Designing a minibinder for a MoeA C-terminal domain-containing protein

How can a small protein grip a surface where acidic and basic side chains sit among aromatic rings? Covering the rings sheds water favorably, but burying a charge without a partner is costly. This site on a MoeA C-terminal domain-containing protein from Actinomycetes poses both sides of that problem.

The target sequence: MSIVSFLADAAVTGKVADLGLGSRPEKVRGVLGPEGCADRKKKSLRLDYGLVEFAFYDGLCEGIFIQVHRLLNGPDEVVPDAFRLSFPGISRTVSFDAVRSDIEGRGGYYLEGLRAQTGYRHYRIAGSAVVLIVNDEPARDAEQLAAGDLWSIQISAAG

The starting binder, 64 residues long: RFLFEFDIDFDAIKSDLEEFAREFGVPVSELERLVKSRVSSSSTPLSNEEVLEWLEGFLDGFAK

Structure prediction before any mutation:
């Protein structure tokens, strides 16, 4: 499985490694092991595994963020061990056009543009709350994403 | 209810980012990218202090 097909699958299913909205922190930790860092407040918790973050409210996952941009300069540990069997090669960047083609090639899914923010394009899978964020600034050096590189995929409850 | 839009005054936190860059061996441009992604995935606005606190924890967990 390529990283492109992994990301497309996560976008259309709303799940990463069978972890979806409504998952509890203990299930996430059971699948992925200890988090790299956590941010806890009164009713909210955020578990960060590098490539993927999970946001919980009152013990239930309400957001999953695939932070694709972290692959560019991140250490190998940015990709959790649980995902390495899914894509044994690790790309430093991922083309939005490649992921879009995969998603739309599955039938029944299409991306619609959302209001852009300077430097970024946003897309939603129509009829869902899944958002793909795409870098839209030219790279100034090798330590920056290029225009058209996928920035993140955000999976959240419909709001 | 996650924020997709952000307006970050990087000049206001520039010296803190430069200190993290020296301490953790990470380019300032990557730190700016991490800040943008954290703010854009937050359900509430974050103060500069909250962002910097998060960033330090992230670097402690993942940076060399």
């Amino acid at each position: 499985m390529s990283i492109v097909s992994f990301l497309a699958d996560a976008a259309v299913t709303g799940k990463v490694a069978d972890l979806g909205l409504g998952s509890r922190p203990e299930k996430v930790r059971g699948v992925l092991g200890p988090e790299g860092c956590a941010d806890r407040k009164k009713k909210s918790l955020r578990l960060d595994y590098g490539l993927v973050e999970f946001a919980f409210y009152d013990g239930l996952c309400e957001g999953i963020f695939i932070q694709v941009h972290r692959l560019l300069n991140g250490p190998d540990e940015v990709v959790p061990d649980a995902f390495r069997l899914s894509f044994p090669g690790i790309s430093r960047t991922v083309s939005f056009d490649a992921v879009r083609s995969d998603i739309e090639g599955r039938g029944g899914y299409y991306l619609e543009g959302l209001r852009a923010q300077t430097g970024y394009r946003h897309y939603r899978i129509a009829g869902s709350a899944v958002v793909l964020i795409v870098n839209d600034e030219p790279a100034r050096d090798a330590e920056q994403l290029a225009a058209g590189d996928l920035w993140s995929i955000q999976i959240s409850a419909a709001g | 209810r996650f924020l997709f839009e952000f307006d970050i005054d990087f000049d206001a936190i520039k010296s803190d980012l430069e200190e993290f860059a020296r301490e953790f061996g990470v380019p300032v441009s990557e730190l700016e990218r991490l800040v943008k992604s954290r703010v854009s995935s937050s359900s509430t606005p974050l103060s500069n202090e909250e962002v910097l606190e998060w960033l330090e924890g992230f670097l402690d967990g993942f940076a060399k």

All structures and binding changes here are computed, not measured. Mutated positions are always the binder's, and the residues they contact are the target's. Each round starts from the working design, the best so far, which changes only when a variant improves on it.

1. F to K at position 4, F to S at position 6 and R to D at position 38: good idea or bad idea? Bad idea; predicted binding drops sharply, and no reliable pose emerges. Beforehand, loop residue F6 lies against target Q117 and Y120, F4 grazes that region, and R38 in helix 2 pairs with target D39. Stripping out rings and placing an acid near D39 could both hurt.

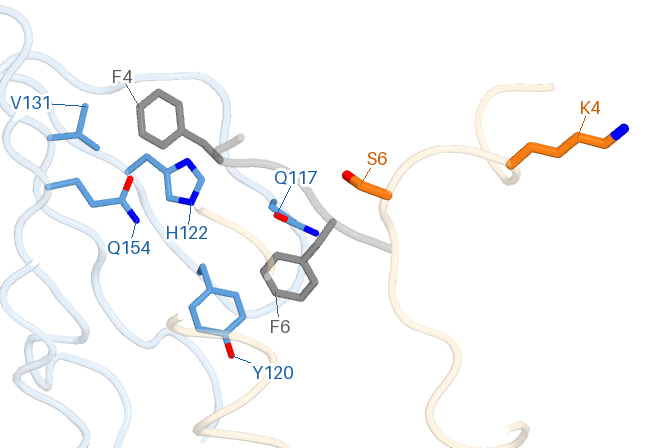
F to K at position 4 and F to S at position 6, overlaid on the earlier pose, with old side chains gray, new ones orange and target residues, including Q117 and Y120, blue. In every panel, a dashed line is a polar contact in that particular model; the text follows the consensus of the predictions, so the two can differ.

2. If we introduce R to V at position 33 and F to W at position 58, should the binder improve? Yes, a large improvement is expected, and both mutations are kept. In helix 3, W58 still meets target C37 and R70 and adds a hydrogen bond to D48, which a phenyl ring cannot make. V33 retains target H69 but gives up W151 and E143. The indole bond is a plausible cause, though neither mutation is tested alone.

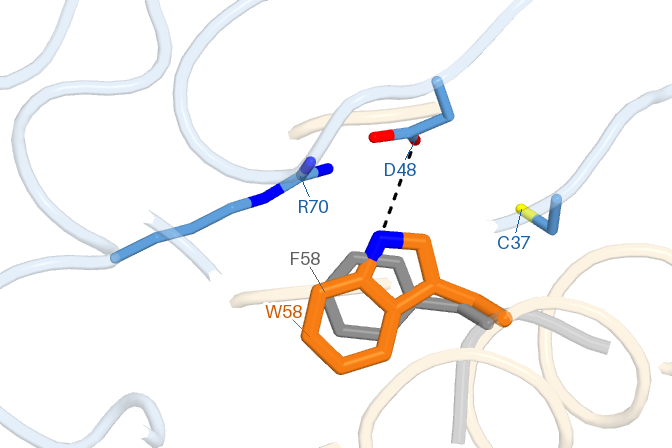
F to W at position 58, beside target C37, D48 and R70.

3. Would ordering R to W at position 38 and G to M at position 57 give a better binder? No, a worse one is predicted. W38 makes little contact and forfeits the salt bridge to target D39, while M57 settles against that acid. A carboxylate probably prefers a positive partner to a greasy neighbor.

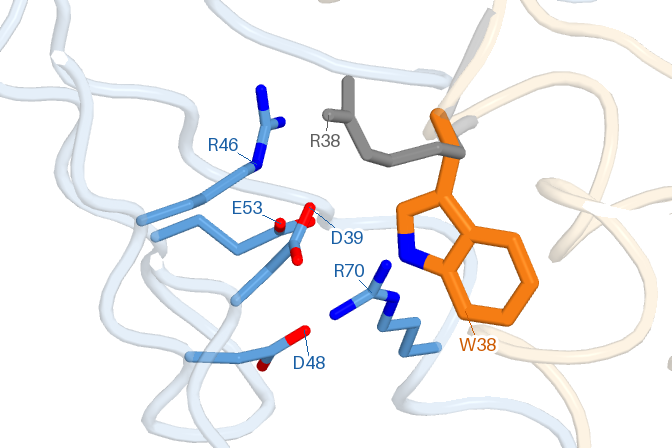
R to W at position 38, near target D39 and R46.

4. How do E to L at position 5 and S to Y at position 37 change affinity? They are predicted to lower it greatly, leaving no trustworthy pose. In the working design, E5 pairs with target R115 and S37 hydrogen-bonds to target R70. Leucine cannot replace the charge, and tyrosine may be too bulky for the serine's place.

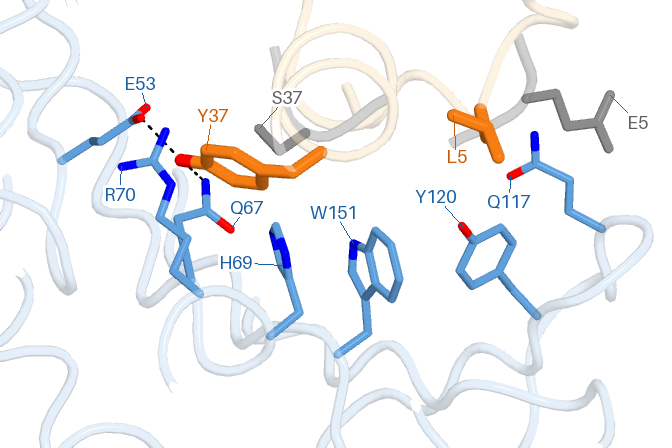
S to Y at position 37 and E to L at position 5, with target H69, R70 and Q117.

5. Is E to Y at position 30 with G to T at position 61 a good idea? No; predicted binding falls steeply, and the binder cannot be placed reliably. E30 hydrogen-bonds to target N73 in the working design, and G61 just reaches target G36. Added bulk at either spot might crowd the interface.

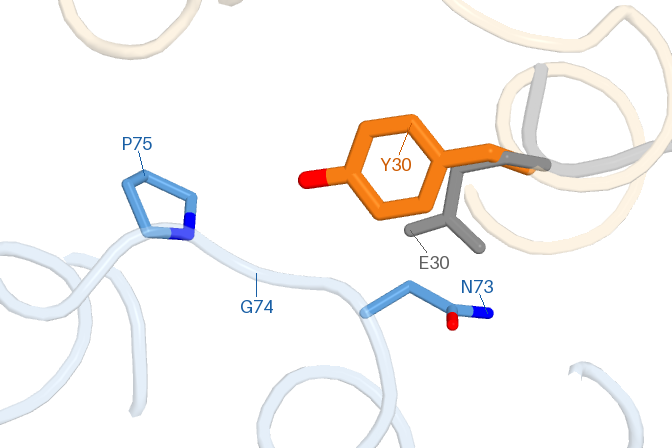
E to Y at position 30, overlaid on the earlier pose near target N73, G74 and P75.

6. Should we expect a gain from R to G at position 1, V to N at position 33 and G to R at position 57? Yes, improvement is expected, and all three join the working design. N33 stays against target H69 and adds a hydrogen bond to W151. R57 forms a salt bridge with target D39, where glycine offers no side chain. Position 1 has no lasting contact either way, so the new polar links seem the likelier contributors.

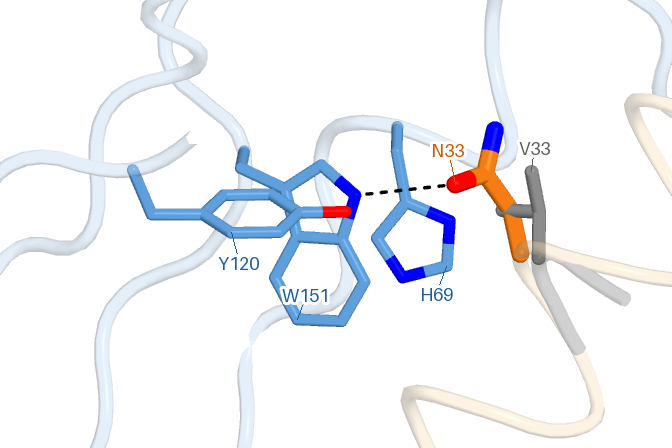
V to N at position 33, beside target H69 and W151.

7. Would N to P at position 33 and S to G at position 37 make a better binder? No, a weaker one is predicted. P33 loses the hydrogen bond to target W151, and G37 trades the bond to target R70 for a backbone bond to Q67. Proline and glycine may also destabilize helix 2.

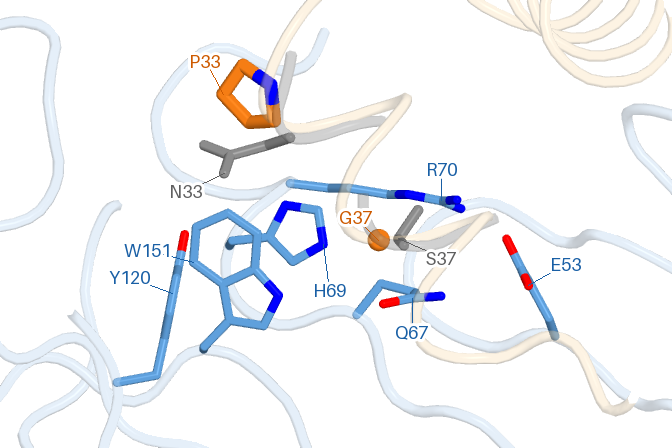
S to G at position 37 and N to P at position 33, with target Q67, R70 and W151.

8. What do F to H at position 4, W to M at position 58 and F to Q at position 62 do to affinity? They lower predicted affinity substantially. H4 lets go of target V131 and Q154, M58 loses the hydrogen bond to D48, and Q62 leaves the patch around G36, Y49 and G50. Lost aromatic packing is a likely cost, with each mutation's share unknown.

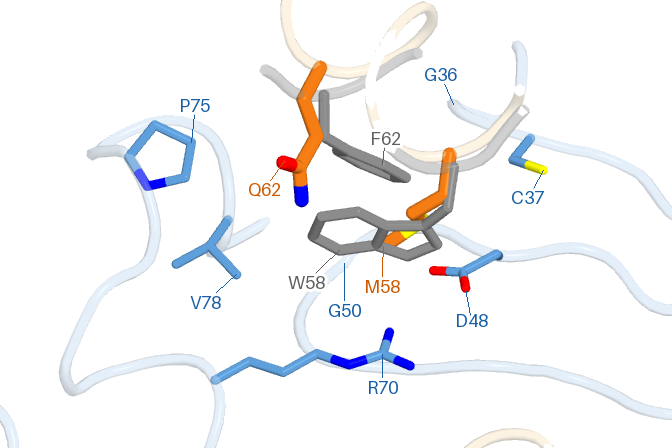
F to Q at position 62 and W to M at position 58, with target G36, D48 and R70.

9. E to R at position 5 and F to D at position 6: good or bad for binding? Bad; modelled binding drops. Reversing the charge breaks the salt bridge to target R115, and D6 only skims Q117, whereas phenylalanine rests on Q117 and Y120. Binder F4 picks up those partners, apparently without making up the loss.

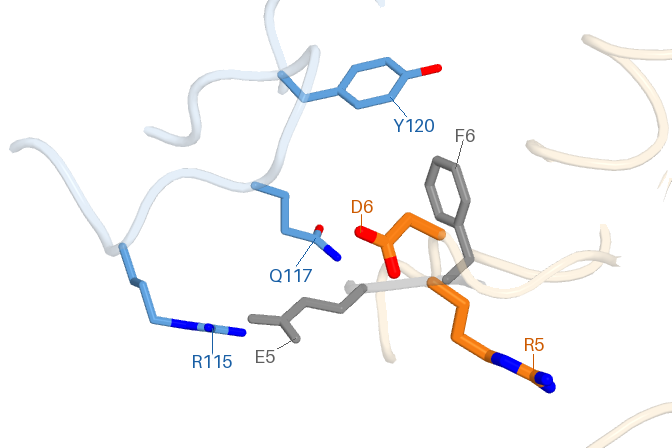
F to D at position 6 and E to R at position 5, with target R115, Q117 and Y120.

10. If we introduce K to M at position 36 and S to Q at position 37, should binding improve? No, expect a large decline. M36 still touches target W151 but loses the hydrogen bond to Y120. Q37 bonds to target Q67 and Q154 instead of R70. The contacts alone do not explain so large a fall.

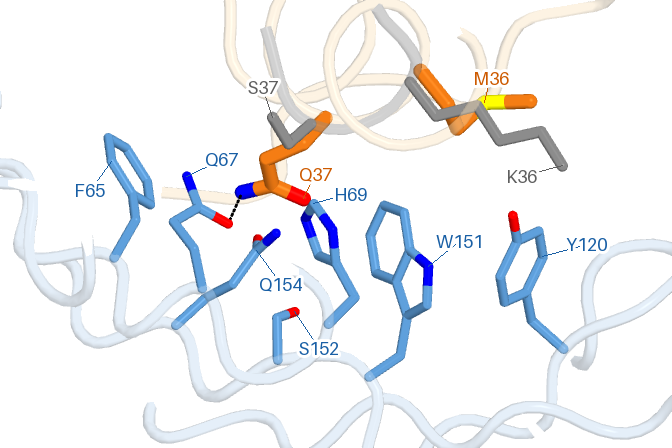
S to Q at position 37 and K to M at position 36, with target Q67, W151 and Q154.

11. Would ordering E to N at position 5 and S to W at position 42 yield a better binder? No, the prediction is a worse one. W42 gains contact with target S44 and R46, but binder R38 loses its packing against R46, and neutral N5 cannot keep the salt bridge to R115. The losses seem to outweigh the gain.

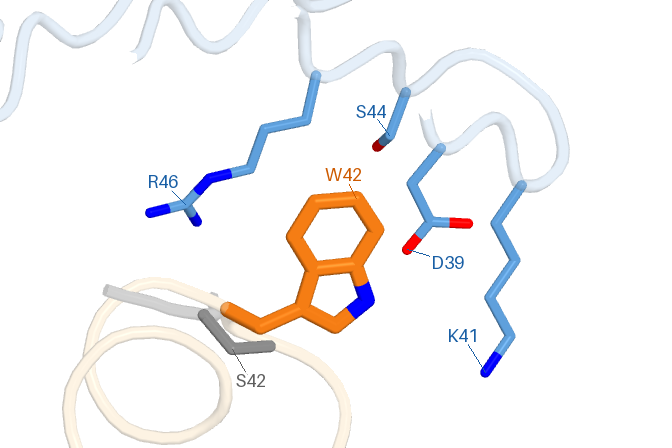
S to W at position 42, near target S44 and R46.

12. How do N to H at position 33 and S to E at position 42 affect affinity? They are predicted to lower it. H33 preserves the contact with target H69 and the hydrogen bond to W151, and E42 adds a salt bridge to target R46. These contacts leave the decline unexplained.

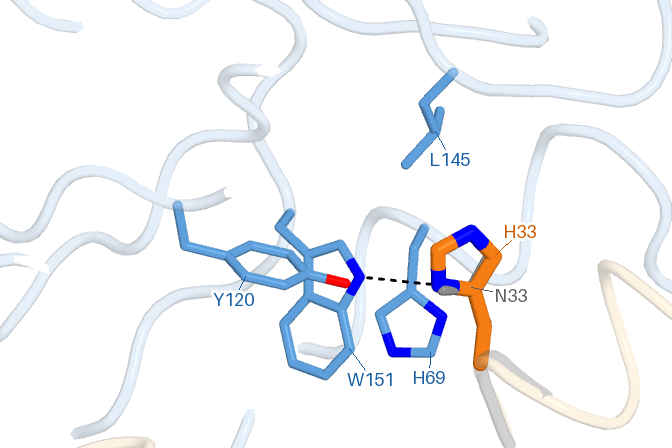
N to H at position 33, beside target H69 and W151.

13. N to S at position 33 and K to Q at position 36: good idea or bad idea? Bad idea; computed binding weakens. Both new side chains touch target W151, but the hydrogen bonds from position 33 to W151 and position 36 to Y120 disappear. The shorter side chains may not reach far enough.

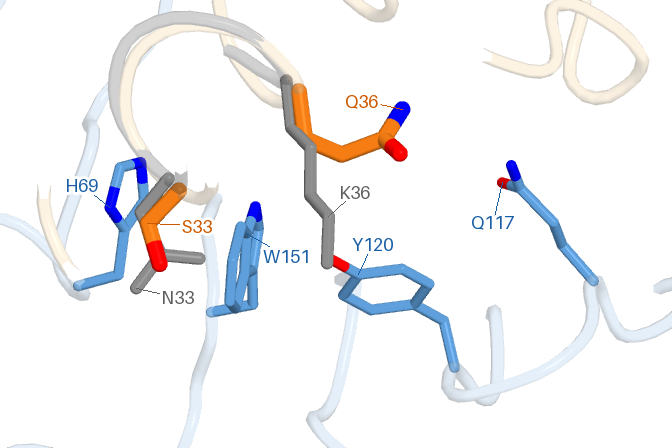
N to S at position 33 and K to Q at position 36, with target Y120 and W151.

14. Should N to S at position 33 with S to Y at position 37 improve the binder? No, a steep decline is expected, with no dependable pose. The residues being replaced hydrogen-bond to target W151 and R70. S33 allows a pose in round 13, whereas Y37 also accompanies its loss in round 4, so suspicion falls on the tyrosine.

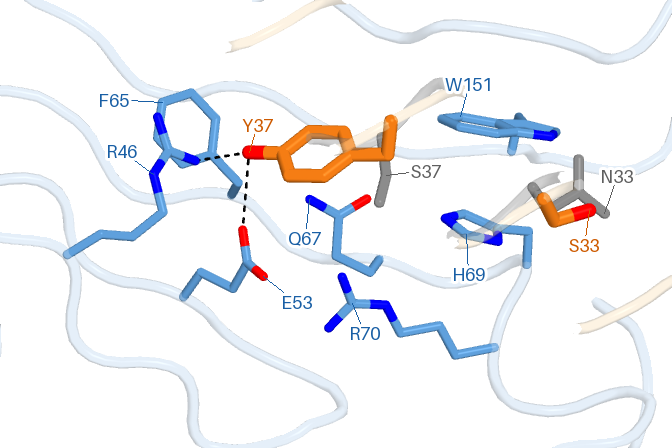
S to Y at position 37 and N to S at position 33, with target H69, R70 and W151.

15. Would N to R at position 33, R to G at position 57 and W to F at position 58 give a better binder? No, a far worse one is predicted. Restoring these starting residues removes the hydrogen bonds to target W151 and D48 and position 57's salt bridge to D39. R33 regains its bond to the target E143 backbone, which appears to be poor compensation.

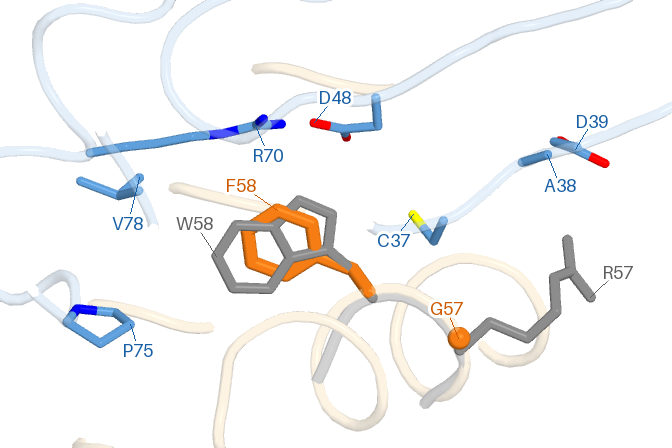
W to F at position 58 and R to G at position 57, with target D39, D48 and R70.

16. How does affinity respond to S to W at position 41 and F to H at position 62? It is expected to fall. W41 keeps contact with target F65 but loses serine's hydrogen bonding to R46. H62 bonds to the backbone of target D48 and G50 while releasing Y49 and E77. Those new bonds may not repay the cost of burying a more polar ring.

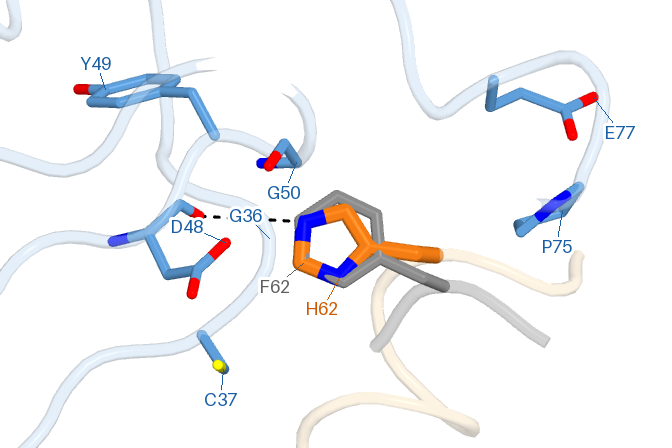
F to H at position 62, with target D48, Y49 and G50.

17. L to D at position 34 and S to Y at position 42: good or bad for binding? Bad; predicted binding drops sharply. D34 forms a salt bridge with target R70 in place of leucine's nonpolar contact, and binder S37 loses its bond to R70. Y42, like serine, hardly engages target R46. R70 may be better served by packing here than by an opposite charge.

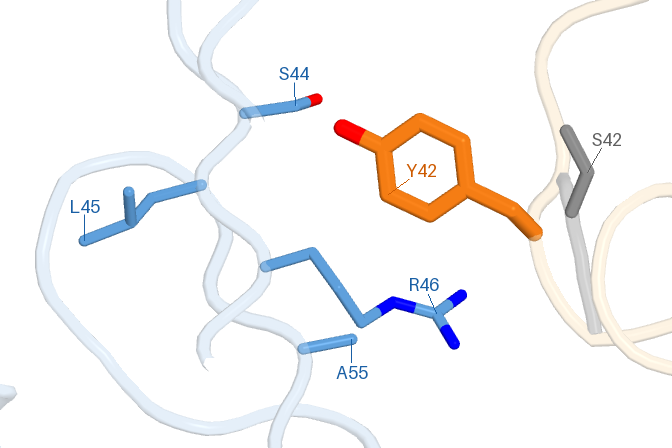
S to Y at position 42, near target S44 and R46.

18. If we introduce F to W at position 2 and K to I at position 36, should the binder improve? Yes, improvement is expected, and both are carried forward. W2 rests on target A158 rather than G63, F65 and S156. I36 gives up the bond to target Y120 but offers W151 a wholly nonpolar neighbor. Binder F4 also settles against target Q117, Y120 and H122, so the gain may partly reflect a reseated loop.

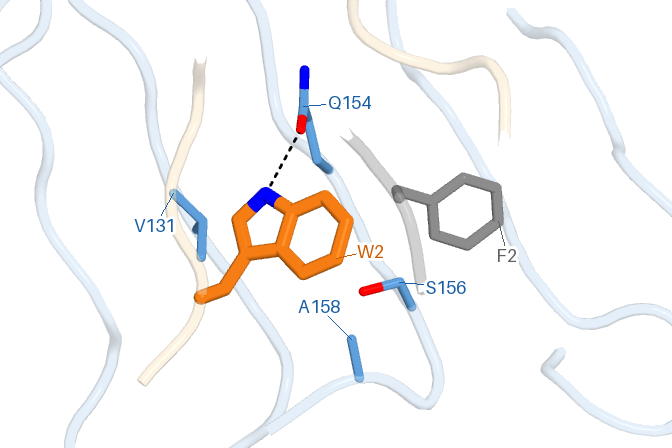
F to W at position 2, with the old binder overlaid on the new pose near target S156 and A158.

19. Would ordering G to S at position 1 and R to K at position 38 give a better binder? No, an equivalent one is predicted, so the working design stands. K38 keeps the salt bridge to target D39 while shedding both the packing against R46 and the closeness to its like charge, changes that may cancel. Position 1 still finds no stable partner.

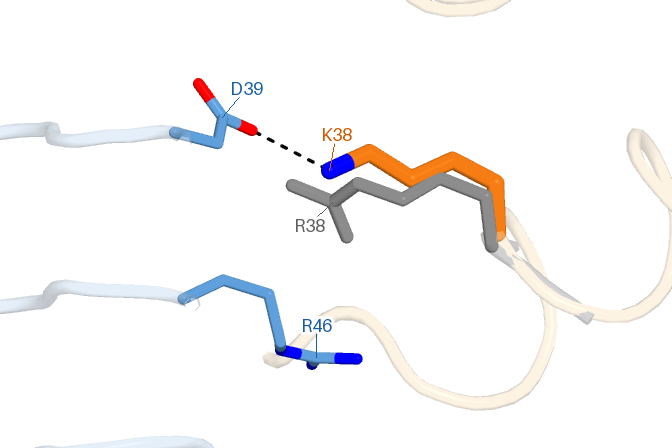
R to K at position 38, beside target D39 and R46.

The best design overall comes from round 18, includes the mutations retained from rounds 2 and 6, and is predicted to bind far better than the start.

Its sequence: GWLFEFDIDFDAIKSDLEEFAREFGVPVSELENLVISRVSSSSTPLSNEEVLEWLERWLDGFAK

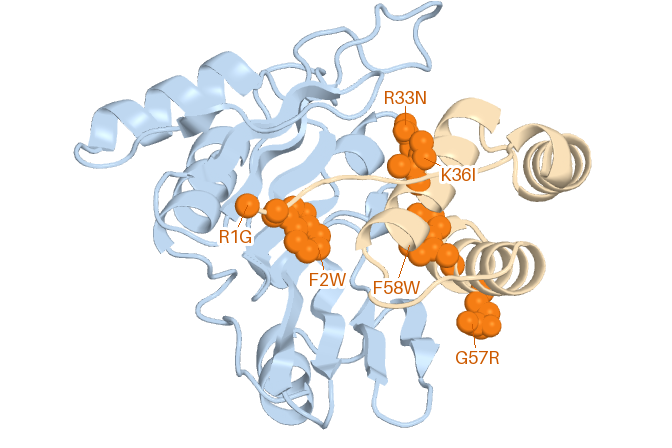
The final complex, with the target pale blue, the binder pale orange and side chains that differ from the start as orange spheres.

What does this target want from a binder? The predictions favor aromatic packing supported by well-placed polar groups. In helix 3, that means a tryptophan at position 58 bonding to target D48 and a phenylalanine at 62. In the opening loop, they favor rings at 4 and 6 against target Q117 and Y120, along with tryptophan at 2. Positive side chains at 38 and 57 suit target D39, with lysine or arginine serving at 38.

Along helix 2, the predictions favor asparagine at 33 and isoleucine at 36 beside target W151, leucine at 34 against R70, and small serines at 37 and 41 bonding to R70 and R46. They disfavor bulk at 37, helix breakers, polar replacements for the aromatic anchors, and loss of the acid at 5 or the positive charge at 38. Because every round combines mutations, these preferences are inferences, and an added salt bridge or hydrogen bond does not by itself promise better predicted binding.